Designing a minibinder against carboxymuconolactone decarboxylase

The target is carboxymuconolactone decarboxylase: MTRRSRDFSTPNVNALRVDAAAMSEETENPIDPEELPSTAGEFAVEYPDVWDRYADLGEVCAASGPIDGETKRLVKLALAVAAQSEGAVHSHVRRARDEGVPPETLRHVAVLSIPTIGFPQAMAALSWIDDLVDEGDDTGSGARE

The starting binder is: GLTLGEQQRIIARIIILAERFLERRREGEGSREERREVVREIRRLLEESGISESYQEELREYLRDDDNDDDLKKLAYILFYDMLMNN

All structures and effects described here come from computation, and none has been measured in an experiment.

1. Y55I, in binder helix 3, ranks better than the starting design. Tyr55 only grazes target Arg94, whereas isoleucine packs against it, so a compact, branched side chain may fit the arginine's hydrocarbon stem better than a ring does. The pose shifts, and binder Tyr77 loses its packing on target Pro37. This candidate becomes the reference, the best design so far, on which new substitutions are made.

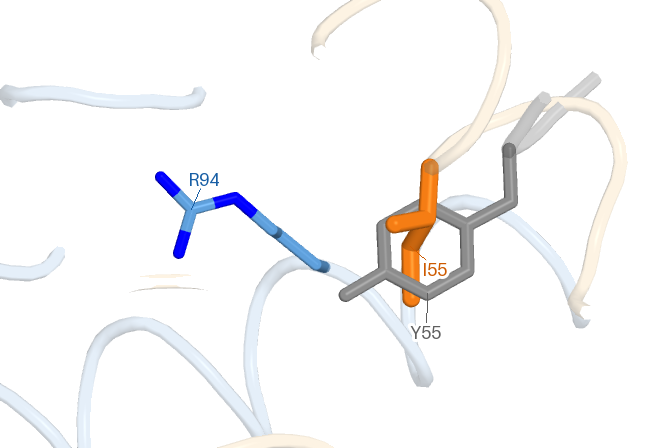
Y55I beside target Arg94, with the old side chain in gray, the new one in orange and the target in blue. These views use one predicted model apiece and draw its polar contacts as dashes; only those that persist from model to model count as bonds in the text.

2. S52Y with Y77L ranks far worse than the reference. Before the change, loop residue Ser52 lightly touches target Asp98, and Tyr77 in helix 4 brushes target Pro37 and Gly87. The candidate cannot be placed reliably on the target, so its contacts offer no explanation and neither substitution can be singled out.

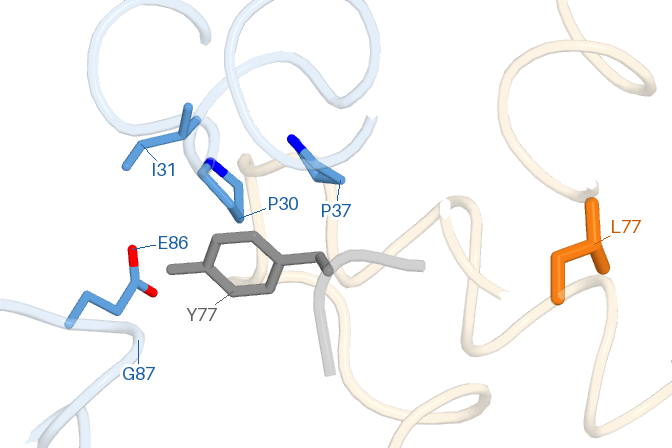
Y77L laid onto the reference pose, near target Pro30, Ile31, Pro37, Glu86 and Gly87.

3. E58M, in helix 3, lowers predicted affinity. Glu58 packs against target Arg94 and forms a salt bridge with it, while neutral methionine hardly reaches it. Losing the charge pair is the likely cost, although the binder also moves and its Met83 comes off target Ala40.

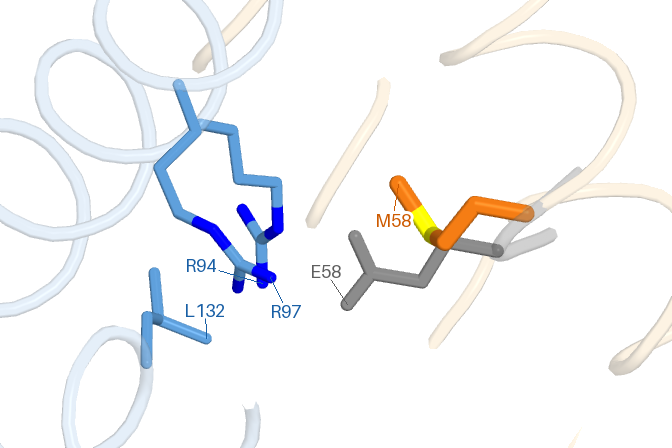
E58M with target Arg94, Arg97 and Leu132.

4. I51L, in a binder loop, is predicted to strengthen binding. Ile51 has no consistent target contact, and leucine only skims target Arg95. The gains appear in helix 4, where binder Lys73 packs against target Glu34 and hydrogen-bonds to its backbone, and binder Tyr77 bonds to the backbone of target Pro33. The benefit may therefore be indirect. Leu51 joins Ile55 in the reference.

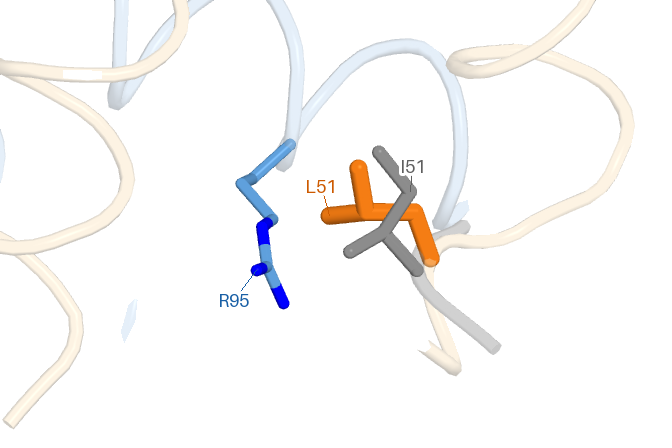
I51L next to target Arg95.

5. Y77N makes the design less likely to bind, by the model. In the reference, Tyr77 rests on target Pro37 and hydrogen-bonds to the backbone of Pro33 and Glu34. Asparagine can also donate hydrogen bonds, but it keeps no lasting contact, probably because it is too short. The shifted pose picks up contacts elsewhere while separating binder Gln8 from target Trp51.

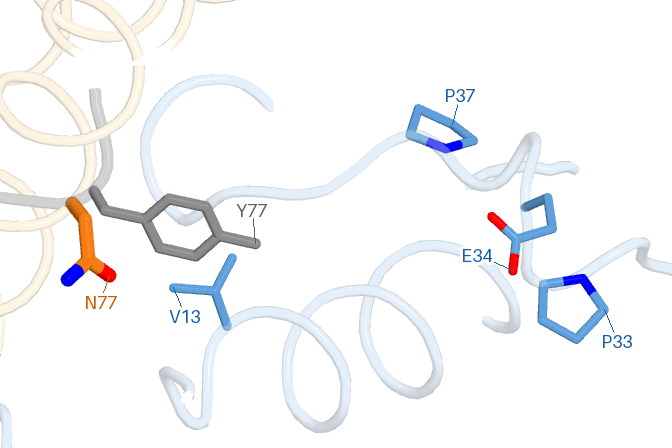
Y77N with target Val13, Pro33, Glu34 and Pro37.

6. G5A, early in helix 1, ranks worse. Gly5 lies just within reach of target Trp51, Asp52 and Ala55, whereas alanine grazes target Glu59 in a shifted pose. Binder Leu4 and Gln8 lose their packing on target Ala55 and Trp51, and binder Glu23 approaches the like-charged target Glu42. There seems to be little room here even for a methyl group.

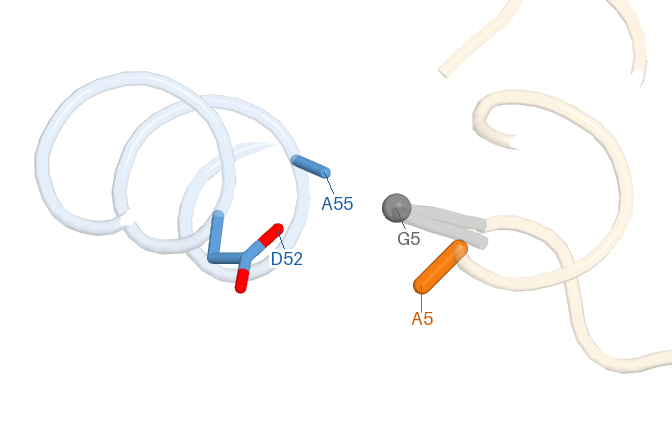
G5A beside target Asp52 and Ala55.

7. E58P with M85K gives much lower predicted affinity. In the reference, Glu58 pairs with target Arg94 and Met85, in helix 4, rests against target Ala88. No dependable pose emerges for the candidate. Proline removes the charge and may distort helix 3, and lysine puts a charge at a nonpolar contact, so either could be responsible.

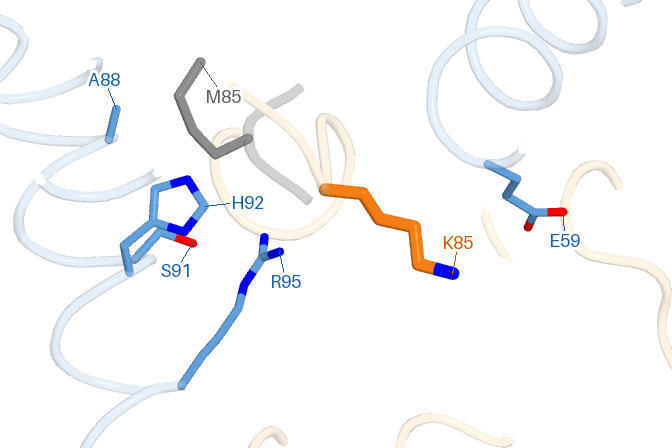
M85K among target Glu59, Ala88, Ser91, His92 and Arg95.

8. R43N with L84I raises predicted affinity. Position 43, in helix 2, makes no regular target contact with either side chain. In helix 4, Leu84 packs against target Trp51, while isoleucine only brushes Trp51 and Tyr54. These contacts do not explain the gain, and the two effects cannot be separated. Both substitutions are carried into the reference.

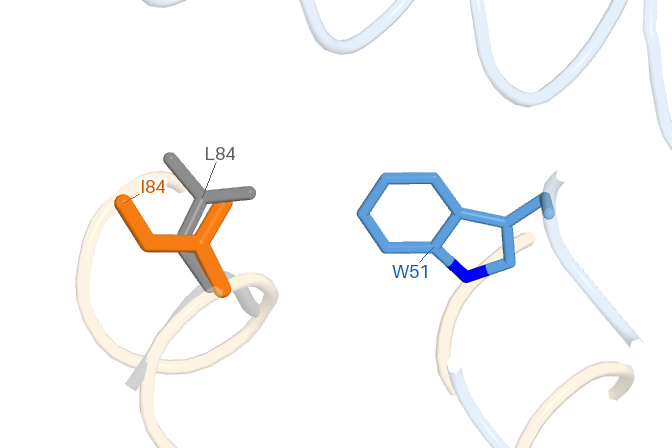
L84I beside target Trp51.

9. L4S with E19Y, both in helix 1, is predicted to weaken binding. Leu4 covers target Ala55 and Glu59, but the smaller serine keeps only Glu59. Tyr19 retains the glutamate's contact with target Ser38, adds Pro37 and hydrogen-bonds to the Glu34 backbone. Meanwhile, binder Tyr77 loses its hold on target Pro33, Glu34 and Pro37. The two tyrosines may compete for one patch, though losing the leucine could matter too.

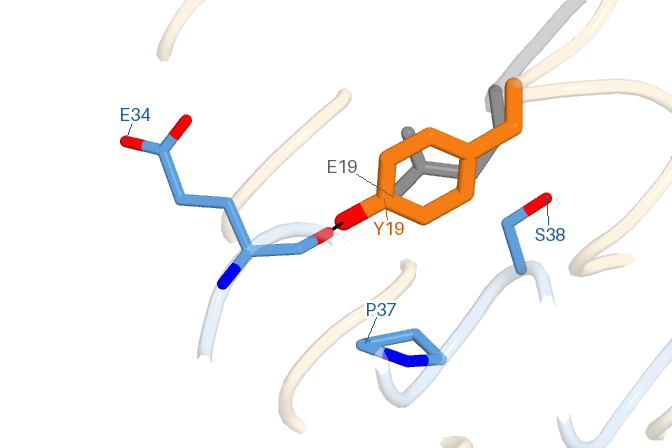
E19Y with target Glu34, Pro37 and Ser38.

10. L4M with K73W ranks worse than the reference. Methionine, like serine, keeps target Glu59 but loses Ala55. In helix 4, Trp73 packs against target Glu34, which the lysine now only grazes, yet binder Tyr77 loses its hydrogen bonds to the target backbone. The bulky indole may disturb its neighbor one turn away, but its share of the loss is unknown.

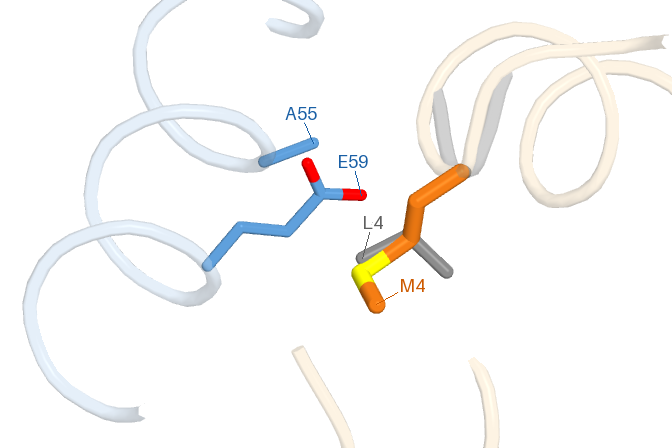
L4M beside target Ala55 and Glu59.

11. I16V with E19Q leaves the design far less likely to bind, by the model. Ile16 spans target Gly41, Glu42 and Val45, and the shorter valine gives up Val45. Gln19 trades packing on target Ser38 for faint contact with Ala40 and Gly41. Binder Leu4, Arg9 and Ala12 also lose packing, which suggests that the pair seats helix 1 less well despite some new contacts.

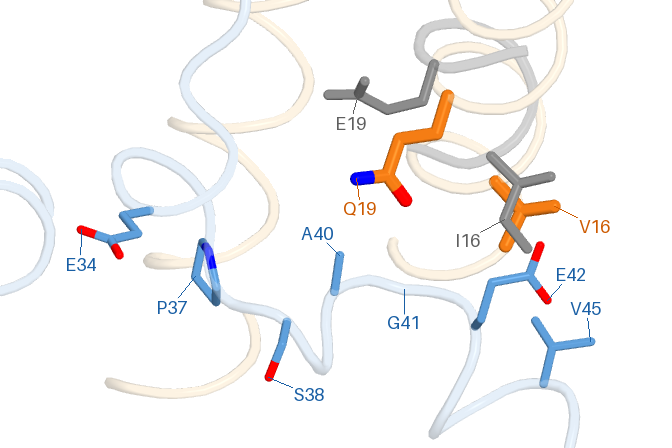
I16V and E19Q with target Glu34, Pro37, Ser38, Ala40, Gly41, Glu42 and Val45.

12. R9W, in helix 1, sharply lowers predicted affinity. Arg9 lies along target Ala44 and Pro48 and ends in a salt bridge with Asp52. Tryptophan packs against target Pro48, Trp51 and Asp52 and even hydrogen-bonds to the aspartate, but cannot supply the charge. Its bulk probably also displaces the helix, since the pose shifts and binder Gln8, Ala12 and Ile15 all lose contacts.

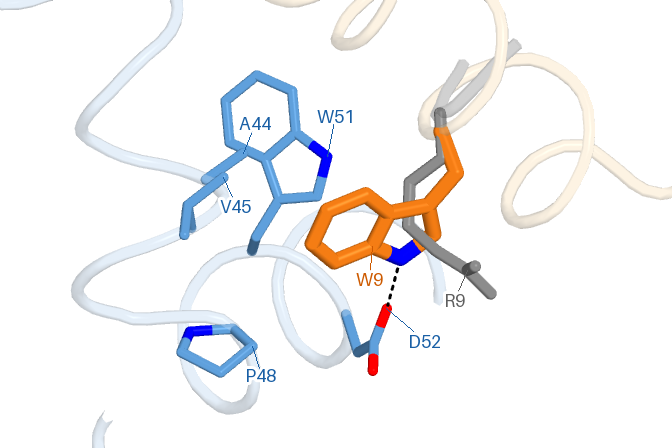
R9W among target Ala44, Val45, Pro48, Trp51 and Asp52.

13. A12L ranks far worse. Ala12 sits against target Gly41, a pairing of small residues that lets helices approach closely. Leucine instead contacts target Ala44 and Trp51, and in the altered pose binder Gln8 loses both its hydrogen bond and its packing with Trp51. The larger side chain apparently does not fit over the glycine.

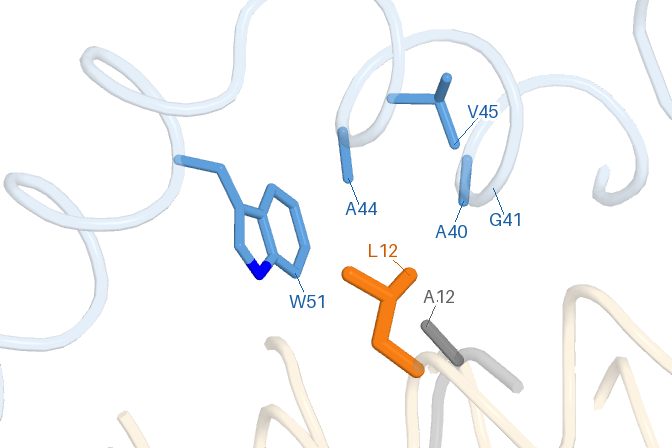
A12L with target Ala40, Gly41, Ala44, Val45 and Trp51.

14. With I15V, in helix 1, predicted affinity is lower. Both side chains pack against target Pro37, so the direct contact does not explain the difference. However, binder Tyr77 loses its bond to the target Glu34 backbone, and binder Met83 leaves target Ala40. Isoleucine's extra carbon may help keep helix 4 in place.

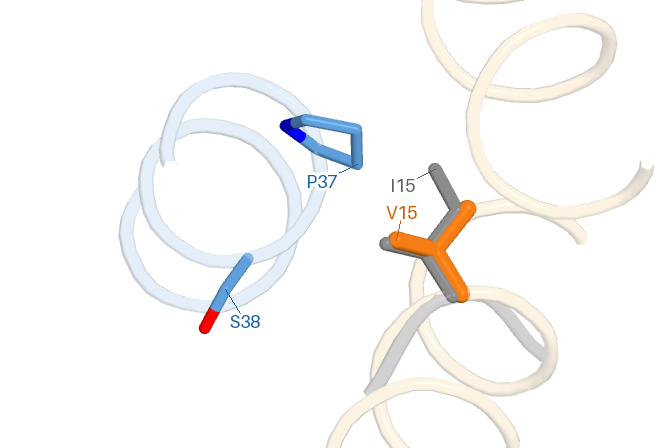
I15V beside target Pro37 and Ser38.

15. Q8E with R13D, both in helix 1, is predicted to weaken binding greatly. Gln8 packs against and hydrogen-bonds to target Trp51, whereas glutamate moves to Ala55. Arg13 brushes target Val45, and aspartate makes no stable contact. The pose shifts, breaking the salt bridge from binder Arg9 to target Asp52. Both substitutions make the helix more negative, which plausibly suits this acidic target face poorly.

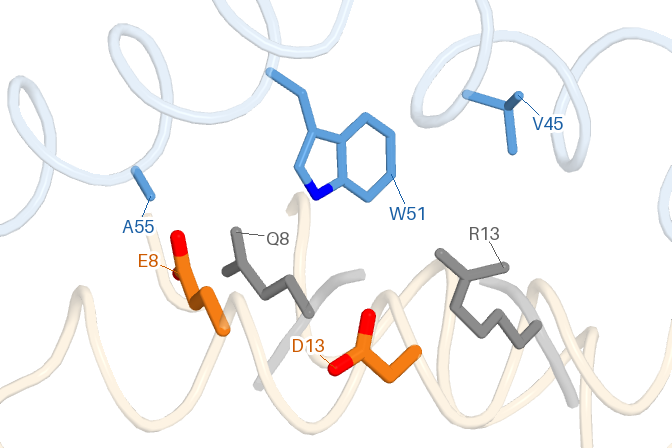
Q8E and R13D with target Val45, Trp51 and Ala55.

16. F80L, in helix 4, ranks far worse than the reference. The Phe80 ring covers a nonpolar patch of target Leu36, Pro37 and Ala40, while leucine makes only glancing contact with Pro37, Ala40 and Gly41. As the binder shifts, its Ile15 leaves target Pro37 and its Tyr77 loses the bonds to the target backbone. The ring's breadth seems to matter beyond simple hydrophobicity.

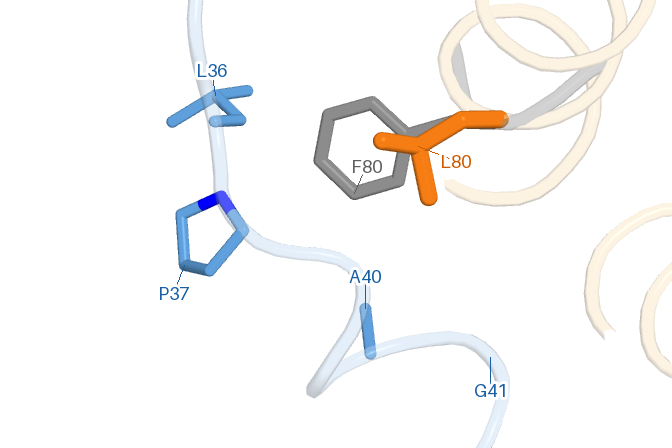
F80L with target Leu36, Pro37, Ala40 and Gly41.

The best design overall is candidate 8, which carries R43N, I51L, Y55I and L84I. It ranks far better than the start, and its interface is predicted with confidence.

Its sequence is: GLTLGEQQRIIARIIILAERFLERRREGEGSREERREVVREINRLLEESGLSESIQEELREYLRDDDNDDDLKKLAYILFYDMIMNN

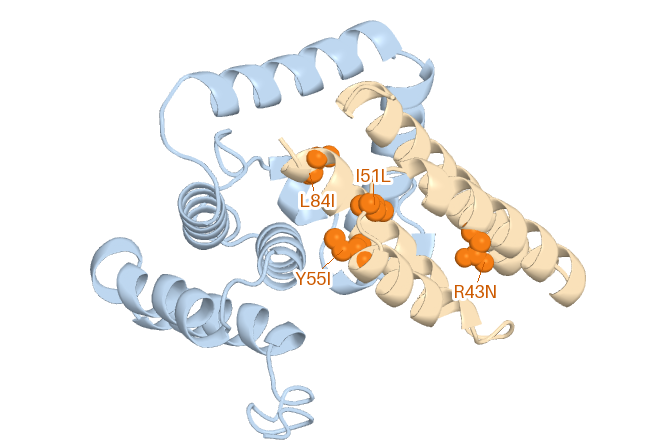
The final complex, with the target in pale blue, the binder in pale orange and the side chains that differ from the start as orange spheres.

The predictions favor a binder whose helix 1 fits closely along the target, with small residues at positions 5 and 12 and isoleucine at 15. Opposite charges are preferred where binder Arg9 meets target Asp52 and where binder Glu58, on helix 3, meets target Arg94. Binder Leu4, Gln8, Ile16 and Glu19 also look worth keeping, though that evidence comes from paired substitutions. On helix 4, the model favors aromatics: Phe80 over the target's nonpolar patch, and Tyr77 reaching the backbone of target Pro33 and Glu34.

The predicted gains come from positions with little or no initial contact, namely isoleucine at 55 and leucine at 51, and from Asn43 and Ile84 taken together. The changes to avoid are adding bulk where helices pack tightly, removing those salt bridges and shrinking the aromatics at 77 and 80. Check the whole interface after each substitution, because a new local contact often comes with the loss of established ones.